The starting design is a nanobody modelled against a PsiF repeat-containing protein from the Stutzerimonas stutzeri subgroup, where it sits across a helical face and the neighboring loop. All structures here are generated by computer, and every effect on binding is a prediction drawn from them, not a measurement.

Target sequence: MKQGLLATVLLAVLATQAQAGFQKDREAFDRRQAELDQRCESAREAKLAPLREAAFQDCMRTTRNSRAETECRRKTAGENGNRAGGAPRFYDLPACVEAFEHKRQRP

Starting design: QLQLVESGGGLVQAGGSMRLSCAASGQTDGFFVGWHRQAPGKQRELVAKILFTYITYDDSVKGRFTISRDNTKNTVYLQMNSLKVEDTAVYYCAADDPGDKDGPDYWGQGTQVTVSS

Numbering is sequential along each chain and follows no antibody scheme. In the binder's CDR2, Phe52 lies among target Leu48, Leu51, Gly81, Arg89 and Phe90, while Lys49, Tyr54 and Thr56 converge on target Asp58 and Thr53 hydrogen-bonds to target Glu79. In CDR1, Asp29 pairs with target Arg83 and Arg89, and Phe32 rests on target Ala54 and Ala55. Pro98 of CDR3 meets the same helix, and framework Asn71 leans on target Arg83. Both chains have a leucine at position 51, and the two touch.

The first design carries L51Y/F52I and comes out far behind the start in the prediction. Binder Leu51 loses its compact aliphatic shape to a bulky phenol, while the broad Phe52 ring, which spans the target's helix and loop, becomes a shorter, branched group. The variant cannot be placed reliably on the target, so its new contacts are unknown, and neither change can be blamed alone.

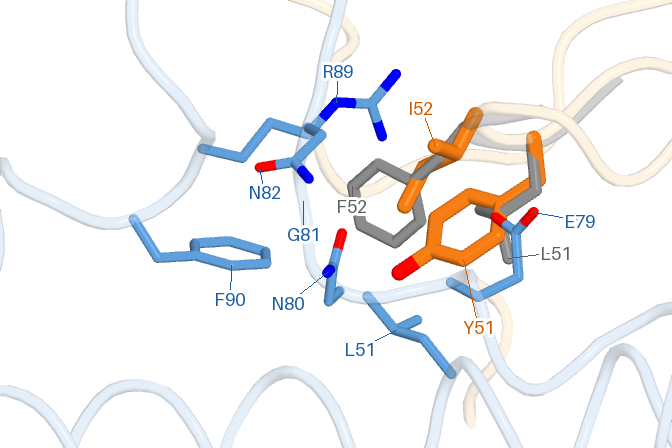
L51Y/F52I laid onto the earlier pose near target Leu51, Glu79, Arg89 and Phe90, with old side chains in gray, new ones in orange and target residues in blue. Only one of the repeated predictions is pictured each time, with dashes for its possible hydrogen bonds; the text follows the consensus of the predictions, so the two can differ.

Y54R is strongly disfavored by the calculation. Binder Tyr54 lies against target Ala55, Asp58, Cys59, Thr76 and Glu79, hydrogen-bonding to the Asp58 side chain and the Cys59 backbone. Arginine might seem to suit the nearby acids, but it yields no dependable pose. Charge is probably a poor substitute for a flat ring with a well-placed hydroxyl.

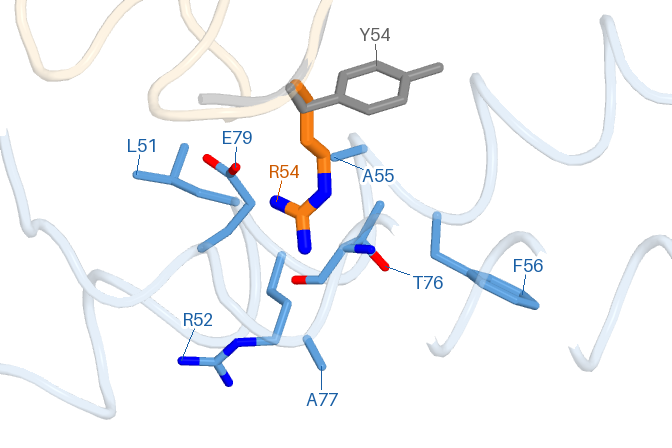
Y54R overlaid on the earlier pose, with target Ala55, Phe56, Thr76 and Glu79 among the residues drawn.

F32Y is predicted to impair binding. In CDR1, Phe32 covers target Ala54 and Ala55, whose methyl groups offer a hydroxyl no partner. The cost of burying that polar group could explain the loss, though the tyrosine's position is unresolved.

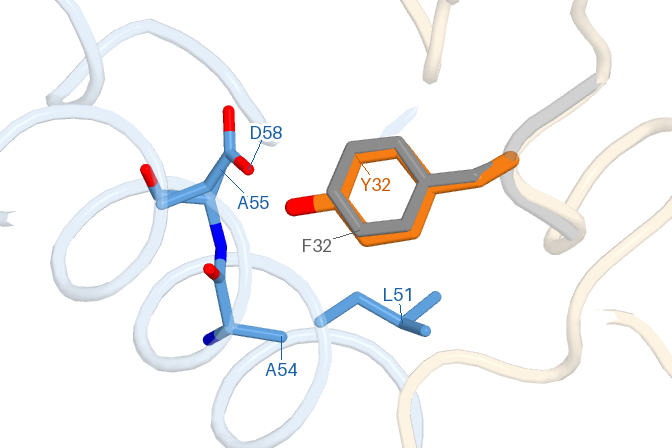
F32Y set onto the earlier pose beside target Leu51, Ala54, Ala55 and Asp58.

With Q27F/Y54H, predicted binding is reduced. Gln27 in CDR1 has no lasting contact to lose, whereas binder Tyr54 has both packing and hydrogen bonds that a shorter histidine may be unable to reproduce. That is only an inference, since the changes come together and the modelled complex is uncertain.

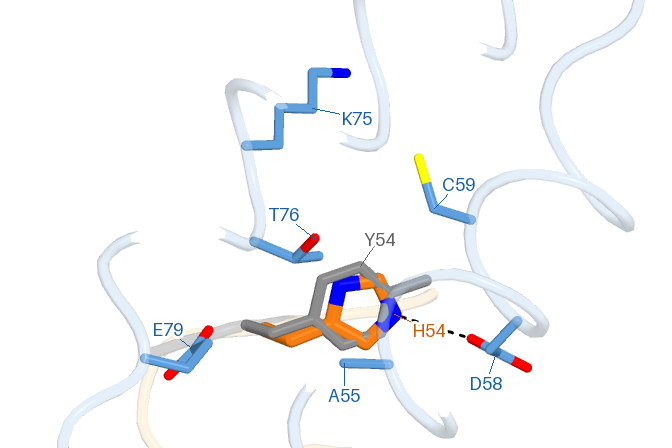
Y54H among target Ala55, Asp58, Cys59, Lys75, Thr76 and Glu79.

L51Y/T56N falls far behind the working design, still the start, in the prediction. Both changes lie in CDR2, one at the contact between the two leucines and the other at a hydrogen bond to target Asp58. No trustworthy pose shows what replaces them. Both designs containing L51Y fare badly, which suggests crowding at that position without isolating it.

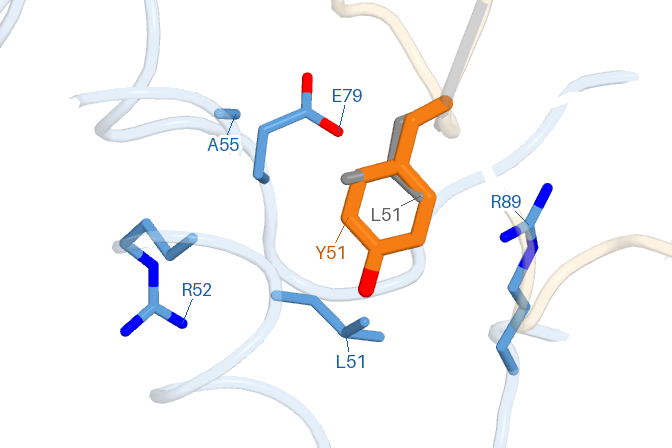
L51Y laid onto the earlier pose near target Leu51, Arg52, Ala55, Glu79 and Arg89.

The calculation heavily disfavors P98S. Binder Pro98 presses its nonpolar ring against target Leu51 and Ala54, and proline also restricts the backbone. Serine is polar and more flexible, so it plausibly sacrifices both the contact and the shape of CDR3. Its own contacts cannot be assigned.

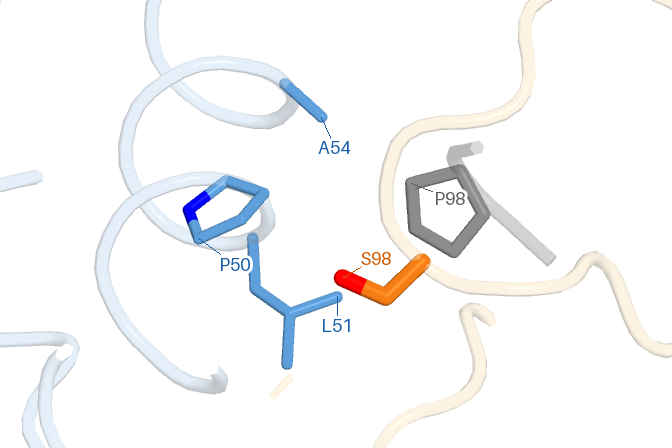
P98S superimposed on the earlier pose, with target Pro50, Leu51 and Ala54.

At the same position, P98G comes out behind in the prediction. Glycine has no side chain to lay on target Leu51 and Ala54, and again no clear binding arrangement emerges. Both replacements point to a role for the proline ring, but the contacts do not explain why glycine costs less than serine.

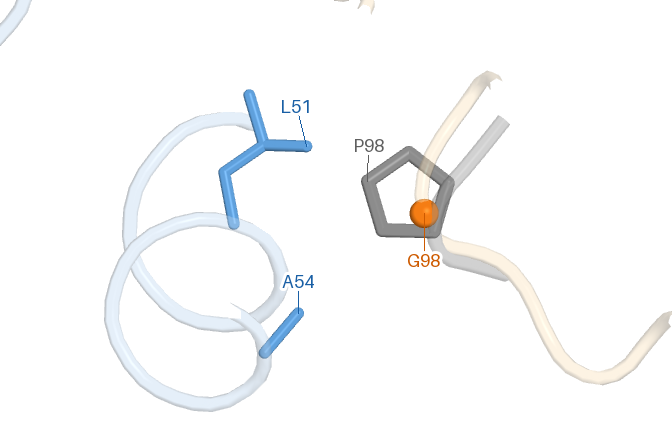
P98G placed on the earlier pose next to target Leu51 and Ala54.

Q27F/F32L, a pair of CDR1 changes, is predicted to impair binding. It adds a ring at a position with no stable contact and removes the one covering target Ala54 and Ala55. Leucine stays hydrophobic but may cover that shallow patch less well. The pose is unsettled, and Q27F could also contribute.

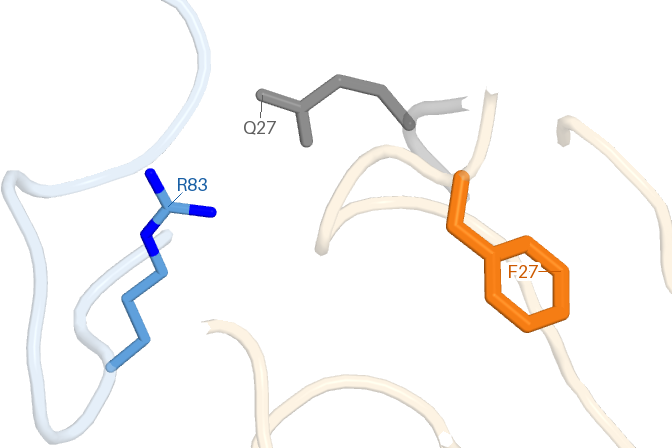
Q27F overlaid on the earlier pose, with target Arg83.

G99L is favored by the calculation over the start. Gly99 in CDR3 makes no consistent contact, while leucine reaches target Pro50. The gain likely comes from covering more nonpolar surface right beside the patch that binder Pro98 occupies. This becomes the working design.

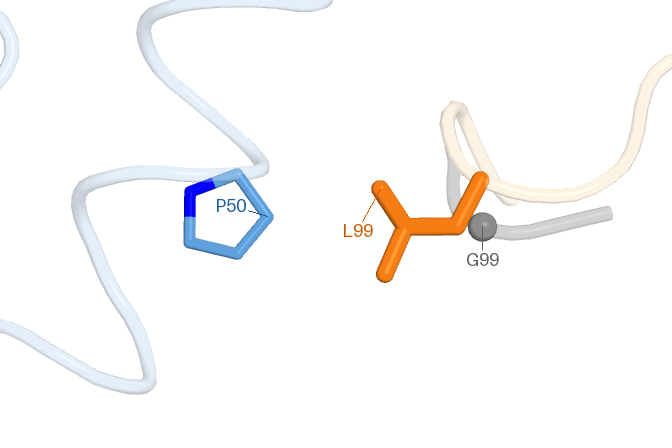
G99L beside target Pro50.

On that background, Y54L reduces predicted binding. The leucine settles against target Lys75 and Thr76, giving up the tyrosine's packing on Ala55, Asp58, Cys59 and Glu79 along with its hydrogen bonds. Binder Thr56 also loses its bond to target Asp58, and a new contact between binder Phe52 and target Glu79 does not make up the difference. Hydrophobicity alone appears insufficient at position 54.

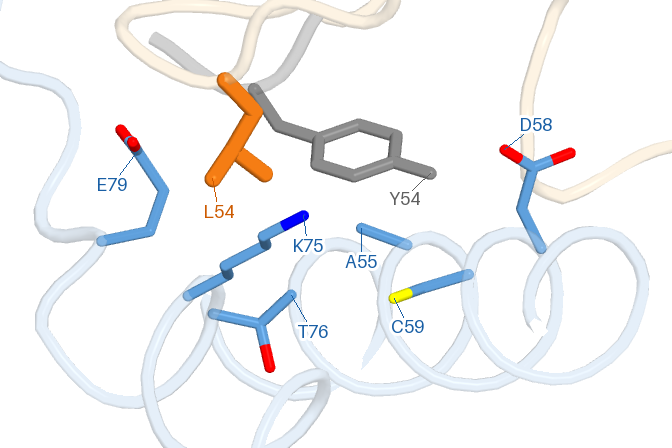
Y54L with target Ala55, Asp58, Cys59, Lys75, Thr76 and Glu79.

T56N, added alone to the working design, comes out ahead in the prediction. Binder Thr56 hydrogen-bonds to target Asp58, and asparagine keeps that partner while adding target Thr62. Its longer amide side chain seems able to bridge the two. The change is carried forward with G99L. It also casts more suspicion on L51Y in the earlier pair, although the background differs.

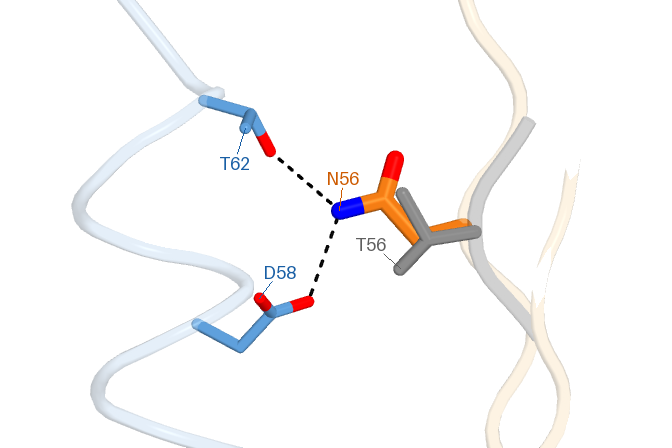
T56N with target Asp58 and Thr62.

Predicted binding is sharply reduced by L51N. In the working design, binder Leu51 only grazes target Leu51, Ala55 and Glu79, and the asparagine variant has no reliable placement. Such light contacts do not account for so large a loss. The leucine may help shape CDR2, which would also fit the poor showing of the designs with tyrosine here.

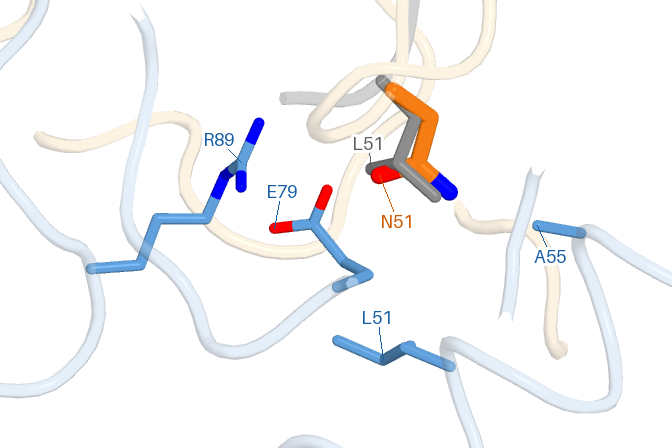
L51N near target Leu51, Ala55, Glu79 and Arg89.

D29E leaves predicted binding essentially unchanged. Like aspartate, glutamate at this CDR1 position lies against target Arg83 and Arg89 and forms salt bridges with both. The flexible arginines presumably accommodate the extra methylene. The working design keeps Asp29.

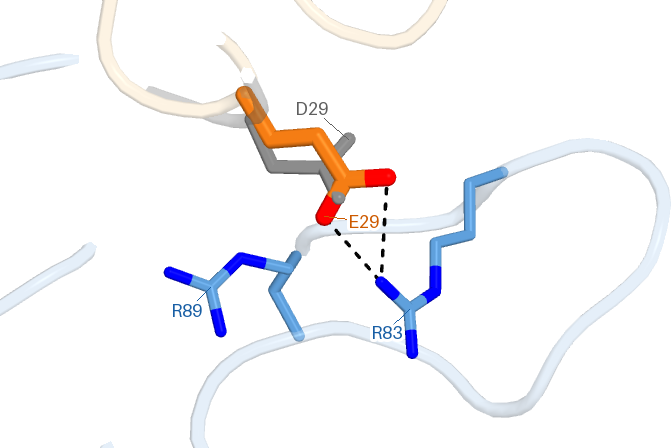
D29E with target Arg83 and Arg89.

D29Y is predicted to impair binding severely. Tyrosine removes the negative charge that pairs with the two target arginines and adds considerable bulk, and no convincing complex results. Set beside the tolerated glutamate, this suggests that the carboxylate matters more than its exact reach.

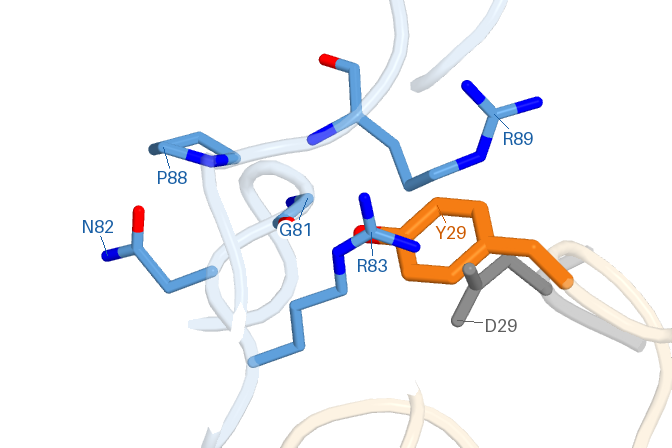
D29Y laid onto the earlier pose among target Gly81, Asn82, Arg83, Pro88 and Arg89.

K49N puts the design far behind in the prediction. Lys49 in CDR2 forms a salt bridge with target Asp58, which a short, neutral asparagine cannot do. The variant's contacts remain undetermined, but a likely cost is that Asp58 would be covered by the binder without that balancing charge.

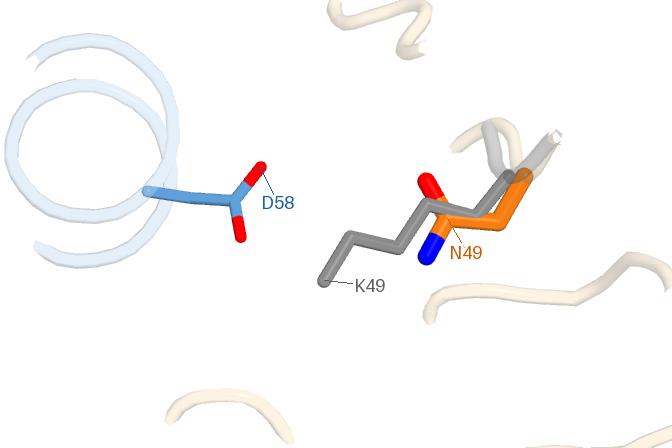
K49N set onto the earlier pose, with target Asp58.

With G30T/I55E, predicted binding is improved. In CDR1, Gly30 merely brushes target Leu51, whereas threonine rests against target Phe90. In CDR2, Ile55 has a glancing contact with target Lys75, and glutamate makes no persistent contact, so there is no evidence of a new salt bridge. Elsewhere, binder Phe32 regains its packing on target Ala54, and binder Lys49 now packs against target Asp58. The Phe90 contact is a plausible contributor, but the two changes are not separated, and both enter the working design.

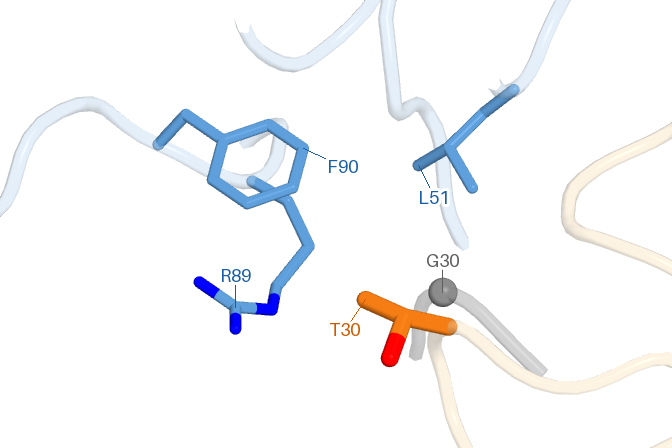
G30T near target Leu51, Arg89 and Phe90.

L99I comes out about level with the working design in the prediction. Binder Leu99 by now touches both Pro50 and Leu51 of the target, while isoleucine retains only Pro50. Covering that proline with an aliphatic group may be most of what this position offers. Leu99 stays.

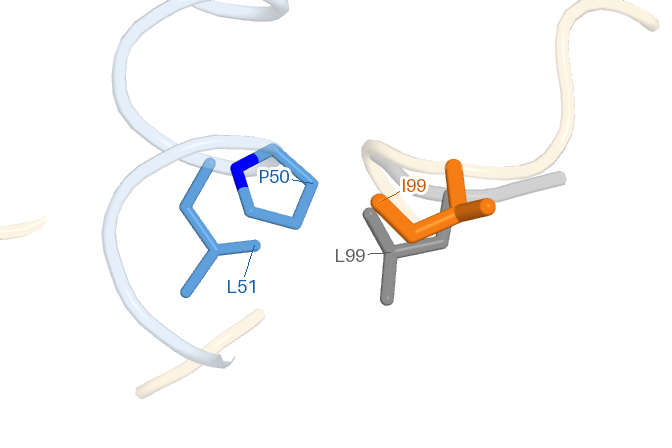
L99I beside target Pro50 and Leu51.

The best design of the series carries G30T/I55E/T56N/G99L. It comes out far ahead of the start in the prediction, with moderate confidence in its modelled interface.

Final design: QLQLVESGGGLVQAGGSMRLSCAASGQTDTFFVGWHRQAPGKQRELVAKILFTYENYDDSVKGRFTISRDNTKNTVYLQMNSLKVEDTAVYYCAADDPLDKDGPDYWGQGTQVTVSS

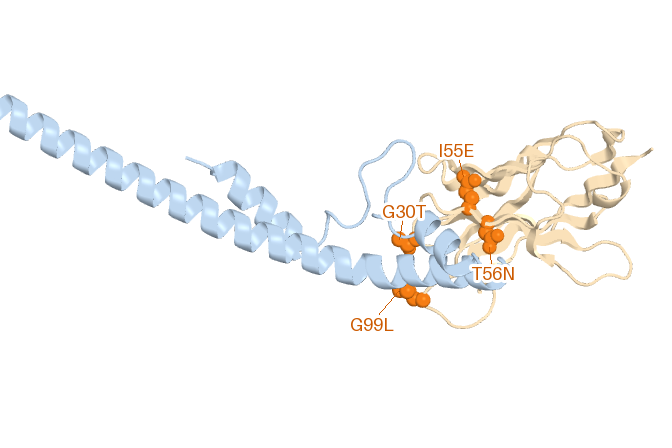
The whole final complex, with the target in pale blue, the binder in pale orange and the side chains that differ from the start as orange spheres.

Against this target, the predictions favor a binder that surrounds target Asp58 with complementary CDR2 groups: a positive Lys49, a Tyr54 that both packs and hydrogen-bonds, and an Asn56 that also reaches target Thr62. They favor an acid at binder position 29, either aspartate or glutamate, facing target Arg83 and Arg89. The target's nonpolar stretch of Pro50, Leu51, Ala54 and Ala55 is best matched by binder Phe32, Pro98 and a leucine or isoleucine at 99. The preferred design also keeps binder Leu51 and Phe52 and sets Thr30 against target Phe90, though the last two are tested only alongside other changes. The calculations argue against removing either salt-bridging charge, trading Tyr54 for a charged or purely aliphatic side chain, adding polarity at binder positions 32 or 51, and replacing Pro98 with a small, flexible residue.